Editing a helical minibinder against a Bacteroidota cytochrome c

A loop threonine stood out in this site on cytochrome c from Bacteroidota, offering both its hydroxyl and its backbone for hydrogen bonds. The same loop held a methionine, prolines and acidic residues, and a nearby helix presented lysine, alanine and leucine side chains.

Target sequence: MKKSLLLLLPVLMLYGCSQNTEKTGETASTEEMPKTSDYDPERGEGKFDKVEIAEKLDTKMAAGGKEVFDLKCSSCHKLTDEKLVGPGWKGVSTRHKPEWIMNFITSPDAMIDKDPKVQAQLELCLVRMPNQNLSDDDARNILEFMRQNDGVQ

Starting binder, 67 residues: QYTQEDENDVDEQIDLYKRAYKLEKAGAENLSGEERRALRQYRRRMLELRREFRRKRRERLRELRQQ

Predicted complex (target, then binder):
């Protein structure tokens, strides 16, 4: 009879997790851990082996990245360490290598089944990051915006 | 629902994964007996954590249904 508003945050988390559960549906998982050597946790999985980063911030890329963030990312992510739907972006450019970031934001589906952090968060938080169909240029601009947000000049 | 204990458990899982990754990349023939035992312990603990994450997920879904 009532559903109260269990408050917006929990309801949102439940809804996302329910959709994930329906889509991923496979239940008969057997419990040997796959070999960890099949997936490099520093690189991630995707087409990016090496991402060139200049010492100085590229302010045009960062501005382009901010535009993409405002349009596609801000509804789920804060620029602080605060969690909204997904984790906040404070410190993200120092916690992960550029290759990991580029691979994850351009091909999240490829990493959801392999990355131990993404898998643990999916199991515990019940929220899946959708594929945003970012171009490589948009992804690189977002990375530079992350660097700007983390204090690179 | 996502707690500090969850964050700590996720961090442990990541650390265990990285430790196991290093040993597995070195190759089984290059591991000492202690390293082989450590690798087995890391993998066992990782499986325990994954089971705990799944258990917490089911419990949290059940709690939301009871509201």
């Amino acid at each position: 009879m009532k559903k109260s508003l269990l408050l917006l945050l929990p309801v949102l988390m439940l809804y996302g997790c329910s959709q994930n559960t329906e889509k991923t549906g496979e239940t008969a998982s057997t419990e040997e851990m796959p070999k960890t050597s099949d997936y490099d946790p520093e690189r991630g999985e995707g087409k990016f082996d090496k991402v060139e980063i200049a010492e100085k911030l590229d302010t045009k890329m960062a501005a382009g990245g901010k535009e993409v963030f405002d349009l596609k990312c801000s509804s789920c992510h804060k620029l602080t360490d605060e969690k909204l739907v997904g984790p906040g972006w404070k410190g993200v450019s120092t916690r992960h290598k550029p290759e990991w970031i580029m691979n994850f934001i351009t091909s999240p589906d490829a990493m959801i089944d392999k990355d131990p952090k993404v898998q643990a968060q999916l199991e515990l938080c019940l929220v899946r990051m959708p594929n945003q169909n970012l171009s490589d240029d948009d992804a690189r601009n977002i990375l530079e915006f992350m660097r700007q947000n983390d204090g690179v000049q | 629902q996502y707690t500090q204990e969850d964050e700590n458990d996720v961090d442990e899982q990541i650390d265990l994964y990285k430790r196991a990754y290093k040993l597995e990349k070195a190759g089984a023939e290059n591991l000492s007996g202690e390293e082989r035992r450590a690798l087995r312990q890391y993998r066992r603990r990782m499986l325990e954590l994954r089971r705990e994450f799944r258990r917490k997920r089911r419990e949290r879904l059940r709690e939301l249904r009871q509201q």

The binder's first helix ran from target L124 past P116 to the loop around T36, while its second helix reached from target M33 to L126. All structures and binding changes came from computational prediction, and none was measured at the bench. Each mutant was made from the running best and compared with it.

The first mutant was E24R/R43K. Binder E24 had hydrogen bonded to target T36 and the backbone of S37, and binder R43 to the backbone of target M33 and P34. The pair was predicted to be damaging. R24 only rested against target S37, K43 against M33, and binder Y17 and A20 lost touch with T36. The missing hydrogen bonds probably loosened the hold on the loop, though either edit could have been responsible.

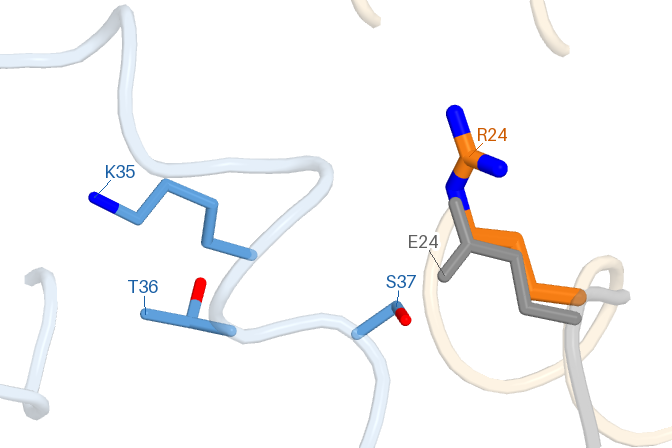
E24R beside target K35, T36 and S37, with the old side chain in gray, the new one in orange and target residues in blue. These views use one predicted model apiece and draw its polar contacts as dashes; the discussion ignores those that don't recur across predictions.

L61Q replaced a leucine late in the second helix that had leaned on target L126. The edit was predicted to be advantageous and was carried forward. Q61 made no lasting target contact. Far away, binder K18 settled against target E42, and binder Y17 lost its hydrogen bond to the target Y39 backbone. Glutamine may suit a largely exposed position, but the contacts did not explain the gain.

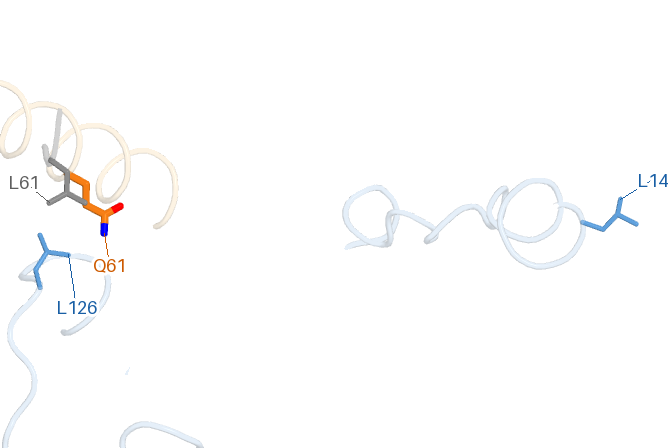
L61Q with target L14 and L126.

Q66R changed a glutamine near the binder's C terminus that had no regular partner on the target. It was predicted to be tolerated, with no real change, and the running best stood. The arginine found no partner either, presumably because it lay outside the interface.

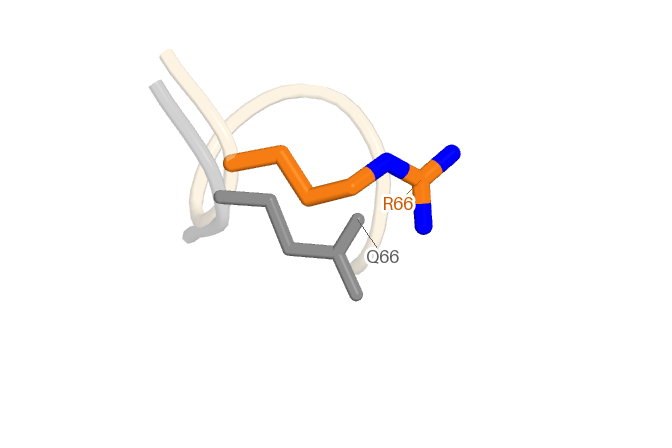
Q66R, with the old binder laid onto the new pose and no target residue near enough to draw.

R51I removed a second-helix arginine that had formed a salt bridge with target E31. Predicted binding stayed about the same, so the edit was tolerated but not kept. I51 did not engage the target, which suggested that this charge pair contributed little, as is common for salt bridges open to water.

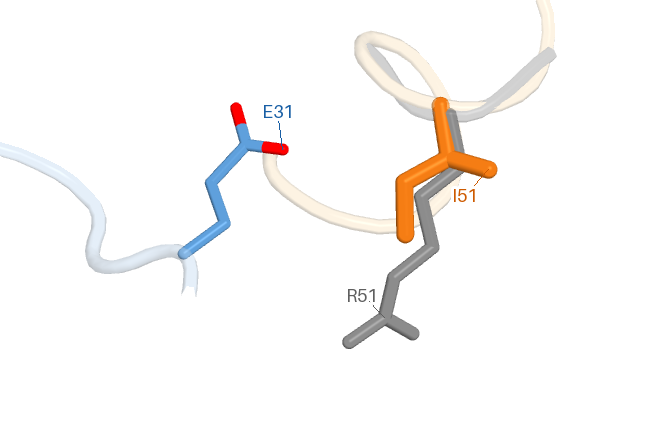
R51I beside target E31.

In Y2L/E35R, the tyrosine in the binder's N-terminal loop had lain against target Q121 and L124, while the second-helix glutamate had no persistent contact. This mutant was predicted to be severely damaging. The binder could no longer be placed reliably, so there were no new contacts to read. Losing the aromatic ring may have freed that end of the binder, but the charge reversal could also have mattered.

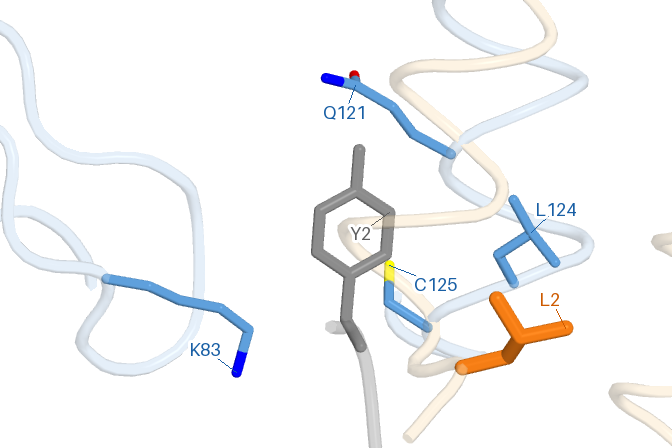
Y2L laid onto the earlier design's pose, with target K83, Q121, L124 and C125.

I14Y/Y17F altered the middle of the first helix, where I14 had touched target P116 and K117, and Y17 had touched target T36, Y39, P41 and P116. Predicted to be advantageous, this mutant became the running best. Y14 lay against target P41, H96 and K117, hydrogen bonding to H96 and the P41 backbone, while F17 kept the old ring's partners. Binder V10 gained target K117 and Q121, and binder D11 formed a salt bridge with K117, although the bridge from binder K18 to target E42 disappeared. Fuller packing between the target's loop and helix was a plausible cause, but neither edit could be credited alone.

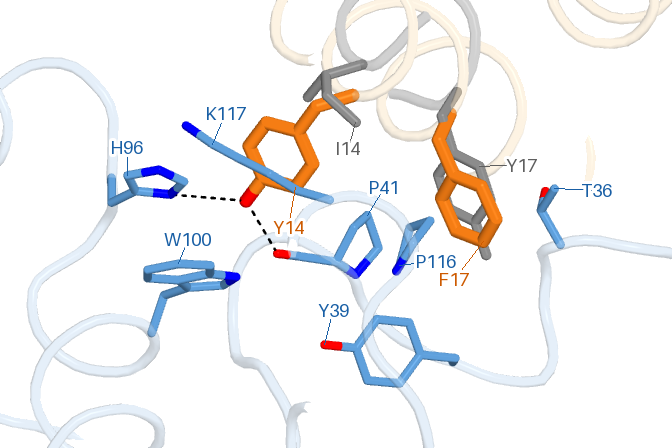
I14Y/Y17F among target T36, Y39, P41, H96, W100, P116 and K117.

R57Y exchanged a second-helix arginine that had rested on target E123. The prediction was that it would be damaging. Y57 touched target E123 and L126, but binder F53 lost E123, and binder Y2 shifted from target Q121 and L126 to C125. A flexible, positive side chain probably suited the neighboring glutamate better than a rigid ring did.

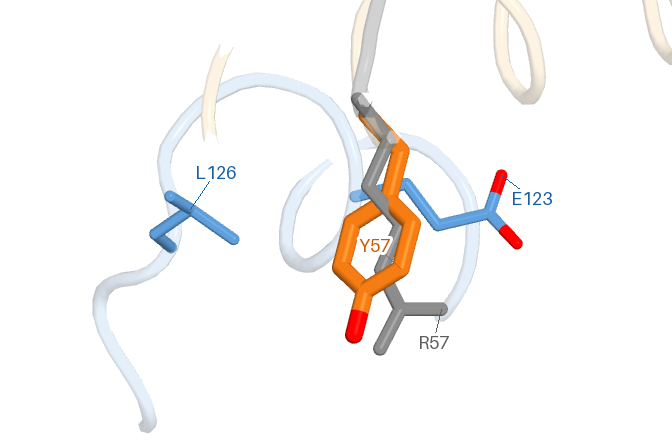
R57Y with target E123 and L126, the old binder laid onto the new pose.

E24Y replaced the first-helix glutamate that had hydrogen bonded to the target T36 side chain and the backbone of T36 and S37. This single edit was predicted to be highly damaging, and no dependable model of the complex emerged. A carboxylate can accept several hydrogen bonds from a short stretch of loop. Neither tyrosine nor the earlier arginine can copy that arrangement, which likely contributed to both results.

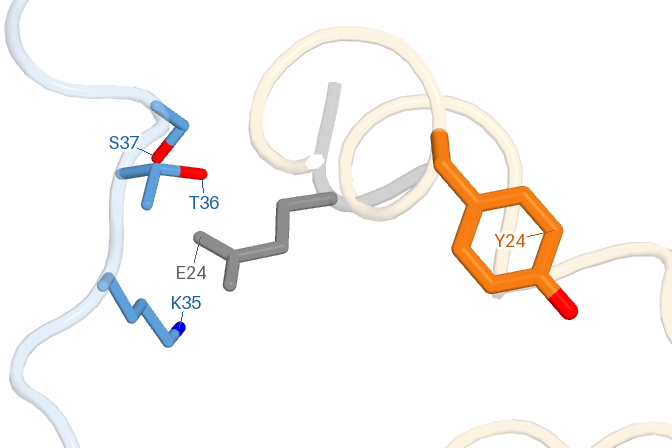
E24Y laid onto the earlier design's pose, near target K35, T36 and S37.

D11S shortened the first-helix residue that had paired its charge with target K117. It was predicted to be tolerated, making no clear difference, and was not adopted. S11 had no stable contact, while binder R57 gained a salt bridge with target E123. Either the original bridge was worth little or the new one offset its loss.

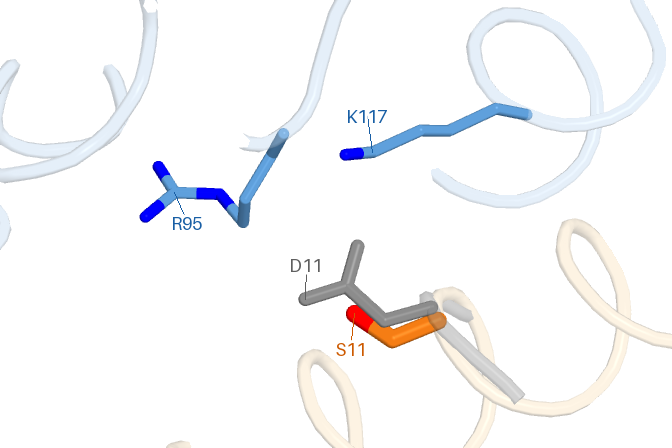
D11S near target R95 and K117.

D6E/F17I combined two first-helix edits. D6 had touched target L124, and F17 had sat among target T36, Y39, P41 and P116. Together they were predicted to be damaging. E6 still met L124, whereas I17 kept only the prolines and no longer reached T36 or Y39. That pointed to a need for a ring spanning this surface, although a cost from D6E could not be excluded.

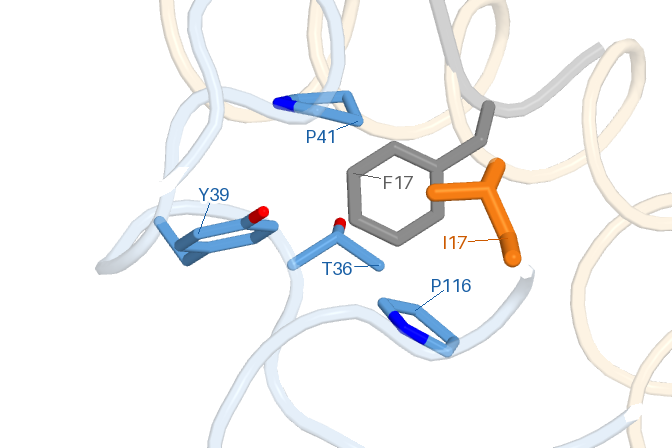
F17I with target T36, Y39, P41 and P116.

K25R changed a first-helix lysine that had only grazed target S37. The swap was tolerated in the prediction, neither helping nor hurting, and was left behind. R25 held no regular contact, as might be expected at the rim of the site.

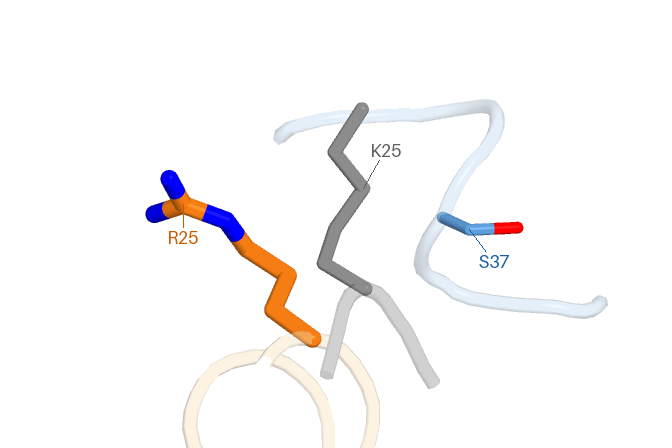
K25R beside target S37.

A20E/R60F edited both helices. A20 had brushed target T36, and R60 had hydrogen bonded to the target L124 backbone while touching C125. The combination was predicted to be severely damaging. E20 pressed against T36, F60 moved to target L126, and the backbone hydrogen bond from binder Y21 to T36 was lost. Crowding of the loop, loss of the arginine's hydrogen bond, or both could have been the cause.

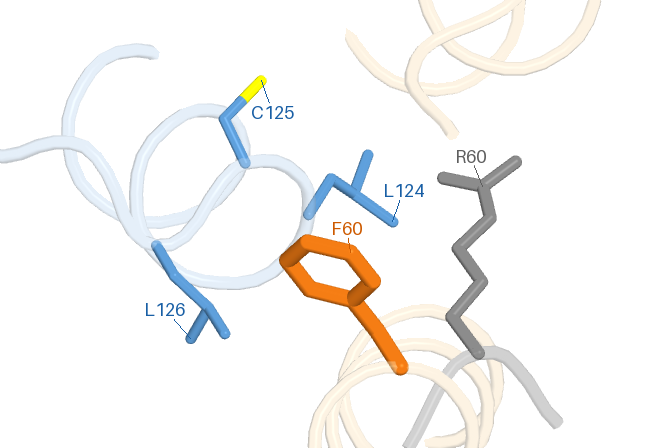
R60F with target L124, C125 and L126.

Y14E replaced the tyrosine that had contacted target P41, H96 and K117, with hydrogen bonds to the first two. It was predicted to be tolerated, about level with the running best, which kept its tyrosine. E14 formed a salt bridge with K117, and binder K18 regained its bridge with target E42. These charge pairs may have compensated for the ring, so the position appeared to accept more than one chemistry.

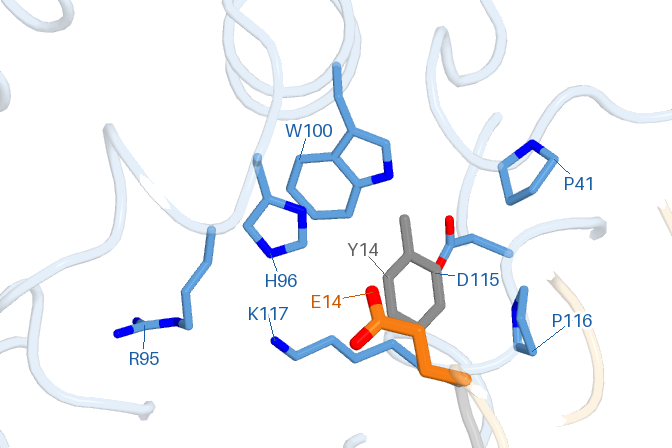
Y14E among target residues including P41, H96, P116 and K117.

L47A/R50S trimmed two second-helix side chains that had both lain on target M33. Predicted binding hardly moved, and the pair was tolerated without being retained. A47 still touched M33 and also met target E32, while S50 lost contact. Long side chains seemed unnecessary at these two positions.

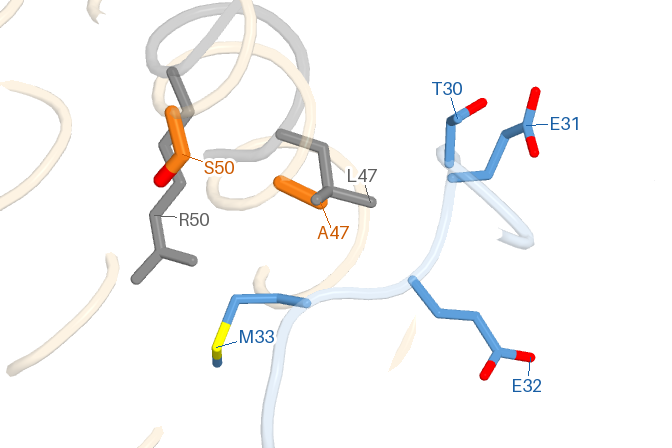
L47A/R50S beside target T30, E31, E32 and M33.

Q13Y changed a first-helix glutamine that had made only glancing contact with target P116, K117 and A120. The edit was predicted to be advantageous and joined the running best. Y13 settled on P116, and binder R54 came to rest against target E31, although binder Y21 lost its backbone hydrogen bond to target T36. Aromatic rings pack well against proline, which was a likely source of the gain.

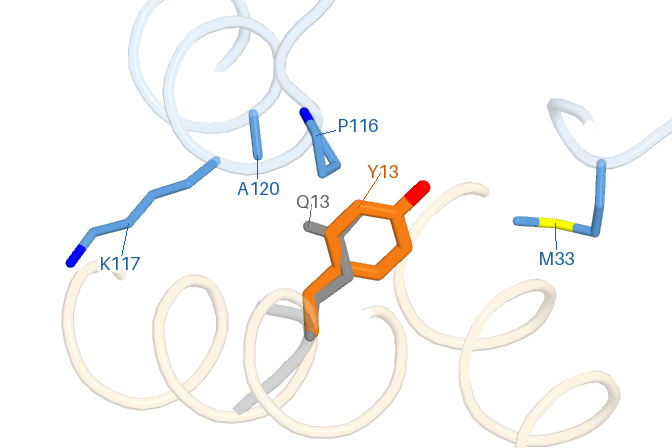
Q13Y with target M33, P116, K117 and A120.

R60M replaced the second-helix arginine that had hydrogen bonded to the target L124 backbone. A damaging effect was predicted. M60 lay against target L124 and C125 without that bond, and binder R54 lost its salt bridge with target E31. As with phenylalanine earlier, nonpolar contact apparently did not substitute for a side chain able to donate a hydrogen bond.

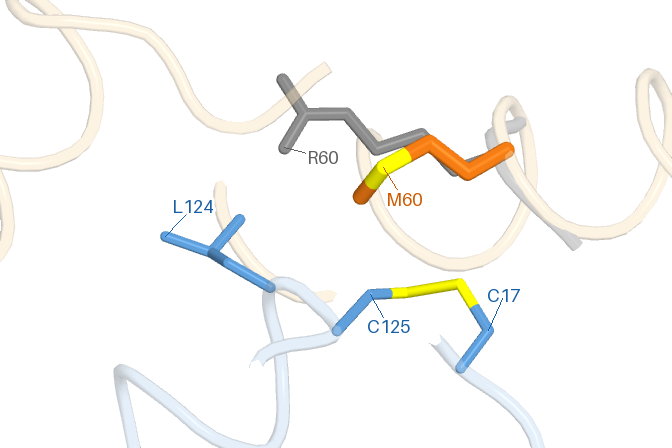
R60M with target C17, L124 and C125, the old binder laid onto the new pose.

Y2V changed the loop tyrosine that had spread across target K83, Q121 and L124. It was predicted to be damaging. V2 touched only target L126, binder V10 lost Q121, and binder R54 parted from target E31. A smaller aliphatic residue probably could not cover the ring's patch, a reading that also fitted the mutant containing Y2L.

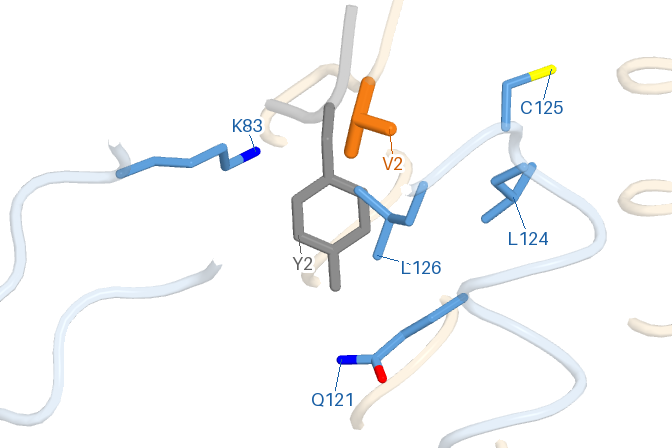
Y2V with target K83, Q121, L124, C125 and L126.

The best design overall carried Q13Y/I14Y/Y17F/L61Q. It was predicted to bind far better than the starting binder, with a confidently modelled interface.

Final binder: QYTQEDENDVDEYYDLFKRAYKLEKAGAENLSGEERRALRQYRRRMLELRREFRRKRRERQRELRQQ

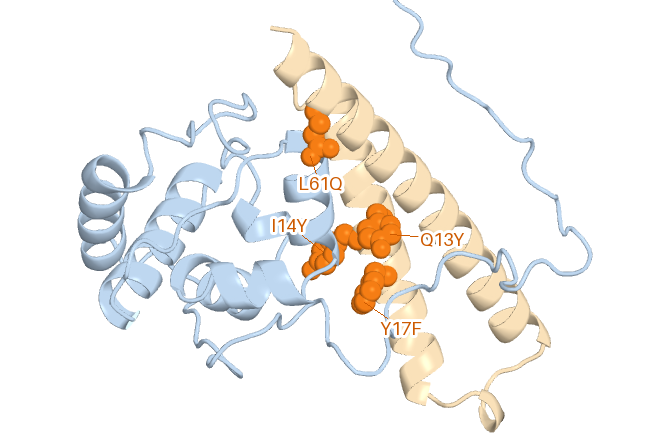
The final complex, with the target in pale blue, the binder in pale orange and the side chains of Q13Y/I14Y/Y17F/L61Q as orange spheres.

The predictions favored a binder that laid aromatic rings over the target's prolines, with tyrosine at position 13 on P116 and, on the evidence of paired edits, phenylalanine at 17 across T36, Y39, P41 and P116. Binder position 14 accepted either tyrosine or glutamate beside target K117. Around that center they favored glutamate at 24 for target T36 and S37, tyrosine at 2 for Q121 and L124, arginine at 57 beside E123, and arginine at 60 for the L124 backbone. Glutamine was preferred to leucine at binder position 61, while 11, 25, 47, 50, 51 and 66 tolerated the substitutions tried. The predictions argued against trading the polar side chains at 24, 57 or 60 for aromatic or nonpolar ones and against shrinking the ring at 2. Less certainly, they also disfavored losing the ring at 17 or placing glutamate at 20, close against the target's threonine.